# Reading the interface between a minibinder and a bacterial chaperone

Target sequence: MRSAKEAEKALTPFIDRVKALLGERVKDVRLTHRLTDTPAIVSTDADEMSTQMAKLFAAAGQKVPEVKYIFELNPDHVLVKRAADTEDEAKFSEWVELLLDQALLAERGTLEDPNLFIRRMNQLLVS

Starting binder: PTPAELREDIAKYAGIVRYYEDEIARTRANNPPGDEYAERSVAFLSKLLAFFETLLREAREALAQ

The predicted pose of the binder on its target:
């Protein structure tokens, strides 16, 4: 029976914790409710270079400026809930890195360190 | 990479491929066909799946040489 605003206010400490962890690696961290079985996405705002523009620069052989993304987390997803319930900071960091890498992979089509990603998946989802 | 390293990579990539295949199947089983949000979730998972399927294919091709 809570409004969406009240539920989002209760999650402010989680969002602040993610922001503190990631710092300047992302432009912002937000909640999103427009997903069902997707734990997180990344997006760009109007004043930021899009992934599509970055790909065009790369295809033209130009130096590609870094894209700064907004990290958007689905609070209704089980993986986000497990991250939010994690008290240990080292394990929390592993959850956040996994969620961010999944979102970046879906957006960019590539992953910088696939073996590290697989290790995190196995450690967090098997245990 | 050595053949032993390639076989290890194949096993890891195949495991992740199966994980995302299962997540897609679960999403479809739990939602009516054509549901907009379920389709978005399948599209997201399919991008992840496709990346690891490519790694798996490349590792298998390298081992076969």
């Amino acid at each position: 029976m809570r409004s969406a605003k009240e539920a989002e206010k209760a999650l402010t400490p989680f969002i602040d914790r993610v922001k503190a962890l990631l710092g300047e690696r992302v432009k912002d961290v937000r909640l999103t409710h427009r997903l069902t079985d997707t734990p997180a996405i990344v997006s760009t705002d109007a004043d930021e270079m899009s992934t599509q523009m970055a790909k065009l620069f790369a295809a033209a052989g130009q130096k590609v400026p870094e894209v700064k993304y907004i990290f958007e987390l689905n609070p209704d997803h089980v993986l986000v809930k497990r991250a939010a319930d994690t008290e240990d900071e080292a394990k929390f960091s592993e959850w956040v890195e996994l969620l961010l890498d999944q979102a970046l992979l879906a957006e960019r089509g590539t992953l910088e360190d696939p073996n590290l990603f697989i290790r995190r998946m196995n450690q967090l989802l098997v245990s | 990479p050595t053949p032993a390293e390639l076989r290890e990579d194949i096993a890891k990539y195949a495991g992740i491929v199966r994980y995302y295949e299962d997540e897609i199947a679960r999403t479809r089983a739990n939602n009516p066909p054509g549901d907009e949000y379920a389709e978005r979730s399948v599209a997201f998972l399919s991008k992840l799946l496709a990346f690891f399927e490519t790694l798996l294919r490349e590792a298998r091709e390298a081992l076969a040489q």

The target is a heat shock chaperone from Enterobacteriaceae, or possibly one domain of it. The site combines a loop around target Asp37 with a largely helical surface from Gln102 to Leu125. The 65-residue binder lays two helices across it.

All structures and outcomes here are computed rather than measured, with each edit's effect inferred from the predicted interface. Each variant is built from and compared with the baseline, the best design so far, and its edits carry forward only if it becomes the new baseline. Edited residues always belong to the binder.

## The second helix near target Leu105 and Ala106

Q: What happens on changing alanine 38 to tyrosine and lysine 47 to tyrosine? Ala38 only grazes target Thr36, while Lys47 rests against target Ala106.

A: The modelled interface deteriorates sharply, leaving no reliable binding pose. Either ring might be hard to accommodate, but this pair cannot show which.

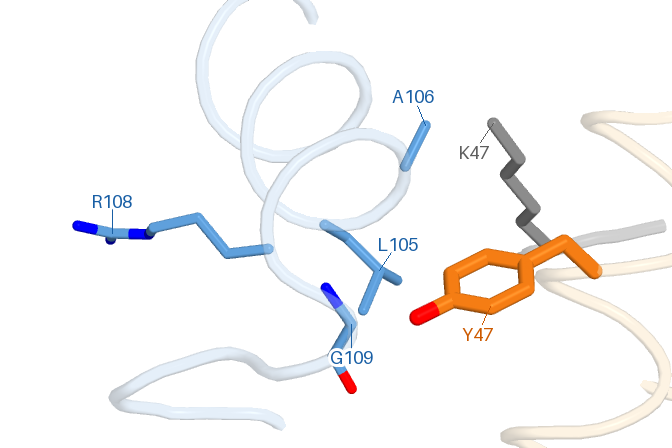
Lysine 47 (gray) to tyrosine (orange), overlaid on the baseline pose near target Leu105 and Ala106 (blue). Here and below, any dashes link polar atoms that lie close in one sampled model; the text counts only contacts that most of the models share.

Q: Phe51 contacts target Leu105, Thr110, Leu111 and Pro114. How does phenylalanine 51 to leucine fare?

A: Predicted affinity falls steeply, and the binder's placement becomes uncertain. Leucine is also hydrophobic, so the ring's size or flat shape probably matters.

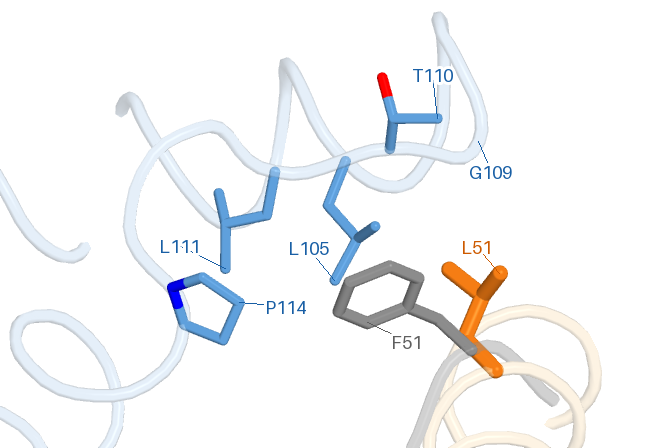
Phenylalanine 51 to leucine, overlaid near target Leu105, Leu111 and Pro114.

Q: What does lysine 47 to tyrosine do alone, at the contact with target Ala106?

A: It is predicted to be strongly deleterious, and no dependable pose emerges. This edit could account for the first variant's result, leaving Tyr38's effect unknown.

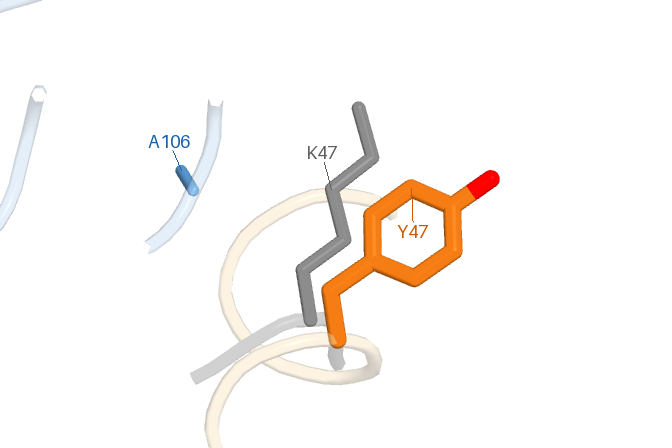
Lysine 47 to tyrosine, overlaid beside target Ala106.

## The first helix and the middle of the site

Q: Lys12 lies against target Ile118. What follows from lysine 12 to isoleucine?

A: The modelled interface improves, and Ile12 joins the baseline. It meets target Asn122, while binder Tyr20 gains target Met121 and binder Phe51 loses target Thr110, Leu111 and Pro114. A compact, uncharged side chain may let the helices settle differently.

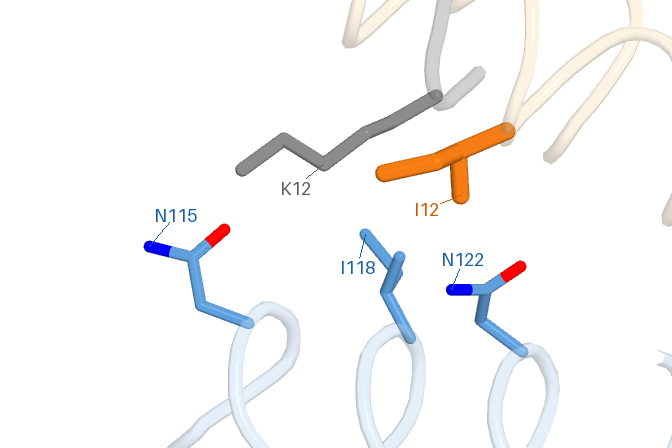
Lysine 12 to isoleucine, with target Asn115, Ile118 and Asn122.

Q: What about tyrosine 19 to glutamate with phenylalanine 44 to alanine? Tyr19 covers target Met121 and Leu125; Phe44 now sits among target Thr38, Ile41, Gln102, Ala103 and Ala106.

A: Predicted affinity falls far below the baseline's, with no clear docking position. Both edits remove a ring from a largely nonpolar patch, so either could be responsible.

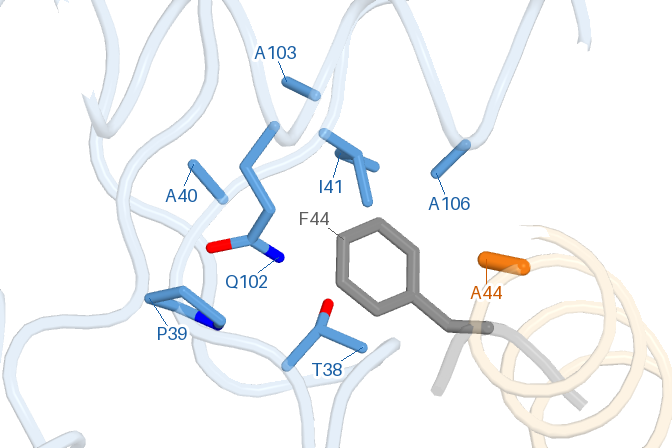
Phenylalanine 44 to alanine, with target Thr38, Ile41 and Ala106.

Q: Thr27 touches and hydrogen-bonds to target Asp37. What is the effect of threonine 27 to arginine?

A: The modelled interface deteriorates badly, and the binder cannot be placed reliably. Although arginine complements aspartate's charge, it may be too long for this space.

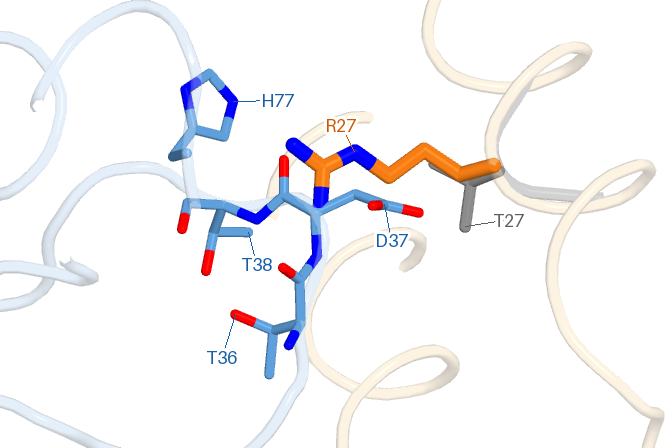
Threonine 27 to arginine, overlaid near target Asp37 and His77.

Q: How does phenylalanine 44 to histidine play out, between target Thr38 and Ile41 and the Gln102 to Ala106 stretch?

A: It is predicted to be roughly neutral, so Phe44 stays. His44 keeps target Thr38, Ile41 and Ala106 but loses Gln102 and Ala103. A smaller, more polar ring apparently fills enough of the space.

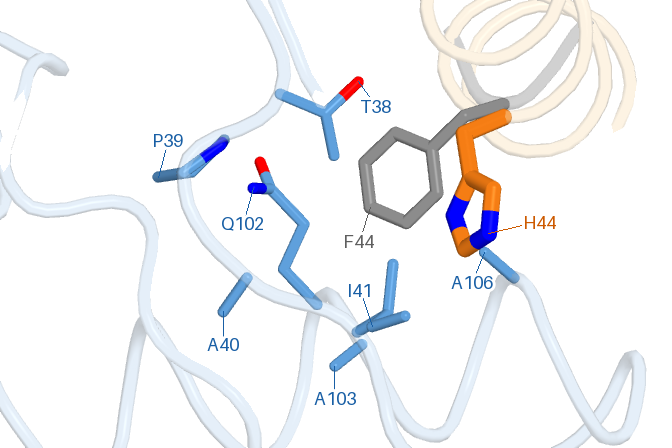
Phenylalanine 44 to histidine, with target Thr38, Ile41, Gln102 and Ala106.

## Along the target's helices

Q: Phe51 leans on target Leu105, and Phe52 on target Phe117 and Ile118. What comes of phenylalanine 51 to glycine plus phenylalanine 52 to tyrosine?

A: The pair is predicted to be highly deleterious, and the pose is unresolved. Glycine removes a ring and may loosen the helix, while tyrosine may bury a hydroxyl among nonpolar groups.

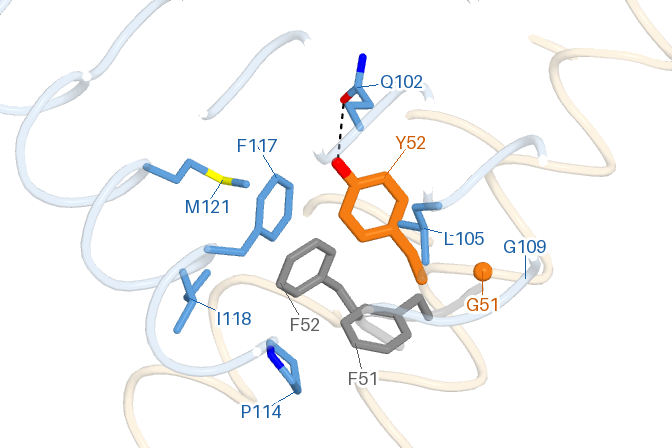
Phenylalanine 51 to glycine and phenylalanine 52 to tyrosine, with target Leu105, Phe117 and Ile118.

Q: And tyrosine 19 to leucine, where the ring meets target Met121 and Leu125?

A: Predicted affinity falls sharply, without a trustworthy pose. Hydrophobicity alone seems insufficient; this patch may need tyrosine's reach or broad face.

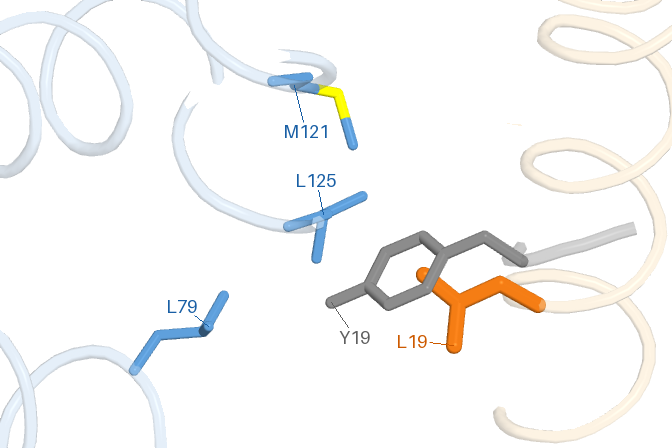
Tyrosine 19 to leucine, with target Leu79, Met121 and Leu125.

Q: Back at the contact with target Ala106, what does lysine 47 to tryptophan do?

A: The modelled interface deteriorates greatly and has no well-defined arrangement. As with tyrosine, losing lysine's charge or flexibility may be the cost.

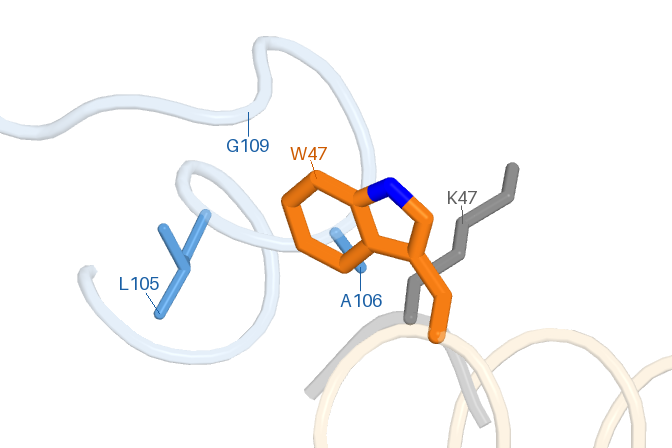
Lysine 47 to tryptophan, overlaid near target Leu105, Ala106 and Gly109.

Q: Ile16 currently touches target Met121 and Leu125, and Tyr37 lies along target Arg34. What results from isoleucine 16 to glutamate with tyrosine 37 to glutamate?

A: Predicted affinity falls a long way, and no convincing pose remains. A charge at position 16 would plausibly suit its nonpolar neighbours poorly, though neither edit is isolated.

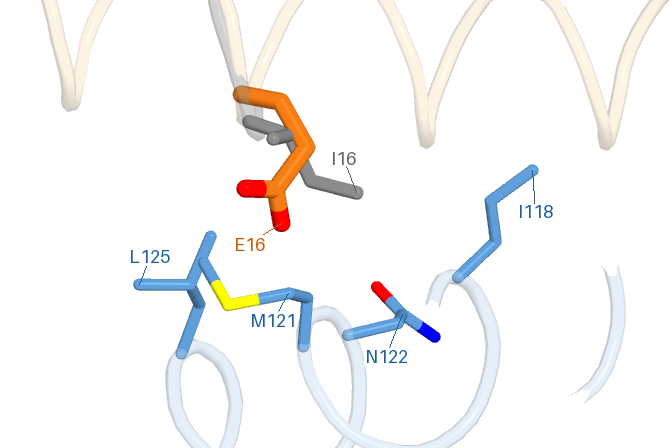
Isoleucine 16 to glutamate, overlaid near target Ile118, Met121 and Leu125.

## From target Arg34 to Ala106

Q: Arg40 sits close to another positive charge, target Arg34. How does arginine 40 to proline fare?

A: Predicted affinity is about unchanged, and Arg40 stays. Pro40 just brushes target Thr38. Binder Ile16 gains target Val126, binder Phe44 trades target Ala103 for Pro39, and binder Tyr37 loses target Arg34. Relief of repulsion may be offset by proline's strain on the helix.

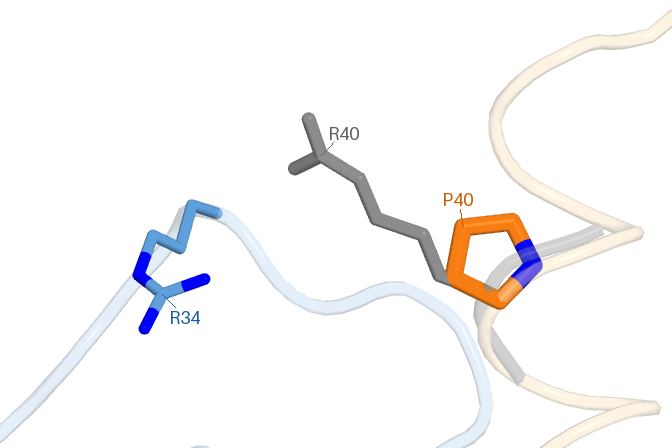
Arginine 40 to proline, with target Arg34.

Q: What about lysine 47 to isoleucine, again against target Ala106?

A: This is predicted to be severely deleterious. Ile47 still touches target Ala106, so the contacts do not explain it. Every replacement tried here sacrifices charge and flexibility, suggesting that one or both matter.

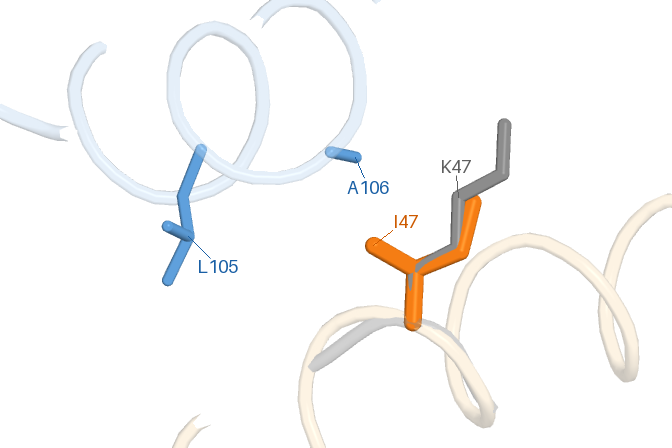
Lysine 47 to isoleucine, with target Leu105 and Ala106.

Q: Tyr37 contacts target Arg34, and Phe51 target Leu105. What follows from tyrosine 37 to phenylalanine with phenylalanine 51 to tyrosine?

A: Predicted affinity rises, and both edits enter the baseline. Phe37 keeps target Arg34 and adds Thr36, while Tyr51 stays on target Leu105. Retaining both rings probably preserves the packing, but neither edit can be credited alone.

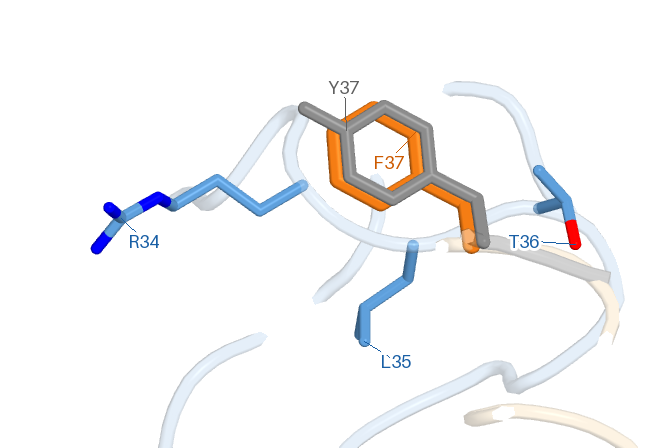
Tyrosine 37 to phenylalanine, with target Arg34, Leu35 and Thr36.

## Target Gln102 and the Asp37 loop

Q: Tyr20 hydrogen-bonds to target Gln102 and presses against both it and target Met121. What does tyrosine 20 to asparagine do?

A: The modelled interface deteriorates drastically, leaving the pose in doubt. Asparagine can form hydrogen bonds but is probably too short to span these partners.

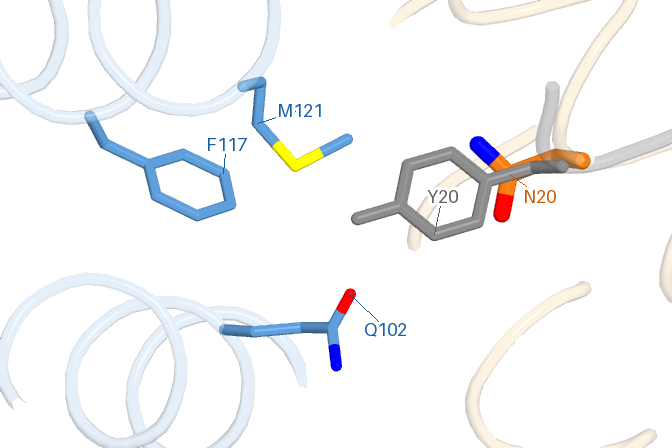
Tyrosine 20 to asparagine, overlaid near target Gln102, Phe117 and Met121.

Q: What of serine 41 to lysine with phenylalanine 44 to threonine? Ser41 hydrogen-bonds to target Thr36, Thr38 and the Asp37 backbone; Phe44 bridges target Thr38, Ile41 and the Gln102 helix.

A: Together they are predicted to be very deleterious, with no settled pose. Lysine may crowd the loop, and threonine may leave a gap; their effects cannot be separated.

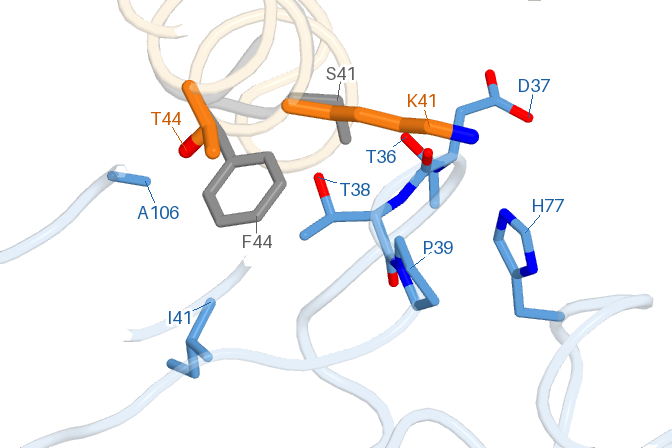
Serine 41 to lysine and phenylalanine 44 to threonine, overlaid near target Asp37, Thr38 and Ile41.

Q: How does tyrosine 20 to phenylalanine compare, where the ring meets target Met121 and the hydroxyl target Gln102?

A: Predicted affinity falls, though less than with asparagine. Phe20 keeps target Met121 but loses Gln102, suggesting that the hydrogen bond matters. Elsewhere, binder Ile16 gains target Leu125, binder Leu55 gains target Ile118, and binder Leu48 loses target Ala106.

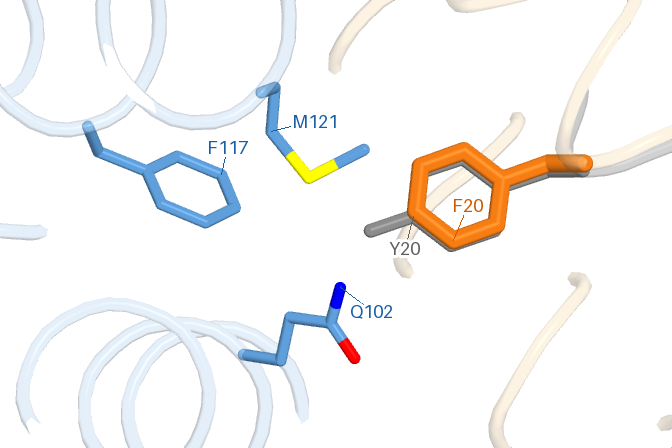
Tyrosine 20 to phenylalanine, with target Gln102, Phe117 and Met121.

Q: Leu45 makes no consistent contact with the target. What happens with leucine 45 to phenylalanine?

A: The edit is predicted to be beneficial and is kept. Phe45 reaches target Asp37 and Pro39, probably covering loop surface that leucine misses. Binder Ser41 gains a hydrogen bond to the target's Thr38 backbone, while binder Thr27 loses its hydrogen bond to target Asp37.

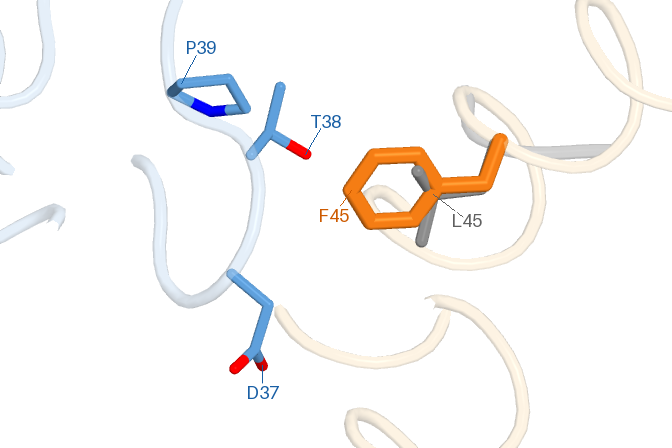
Leucine 45 to phenylalanine, with target Asp37, Thr38 and Pro39.

## The whole interface

This last variant is the best overall, carrying Ile12, Phe37, Phe45 and Tyr51. Its interface is modelled with confidence and improves greatly on the starting design's.

Final binder: PTPAELREDIAIYAGIVRYYEDEIARTRANNPPGDEFAERSVAFFSKLLAYFETLLREAREALAQ

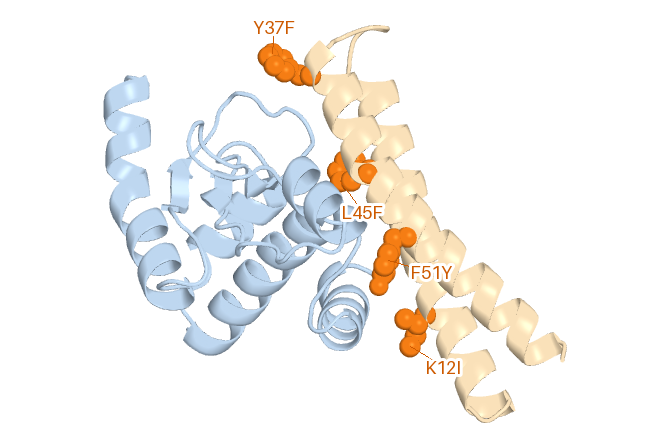
The final complex, with the target pale blue, the binder pale orange and side chains that differ from the start as orange spheres.

Along the target's helices, the predictions favor nonpolar packing with aromatic rings: binder Ile16 and Phe52 near target Ile118, Tyr19 over target Met121 and Leu125, and Leu48 and a ring at 51 against target Leu105. They prefer isoleucine to lysine at binder position 12, and tyrosine at 20 for its hydrogen bond to target Gln102. At binder position 44, phenylalanine and histidine serve about equally.

At the target's loop, they favor the binder's small, polar Thr27 and Ser41 alongside rings at 37 and 45, although positions 16, 37, 41 and 52 are edited only in pairs and 48 not at all. They argue against leucine at 19 or 51, arginine at 27, asparagine or phenylalanine at 20, and aromatic or branched replacements for binder Lys47.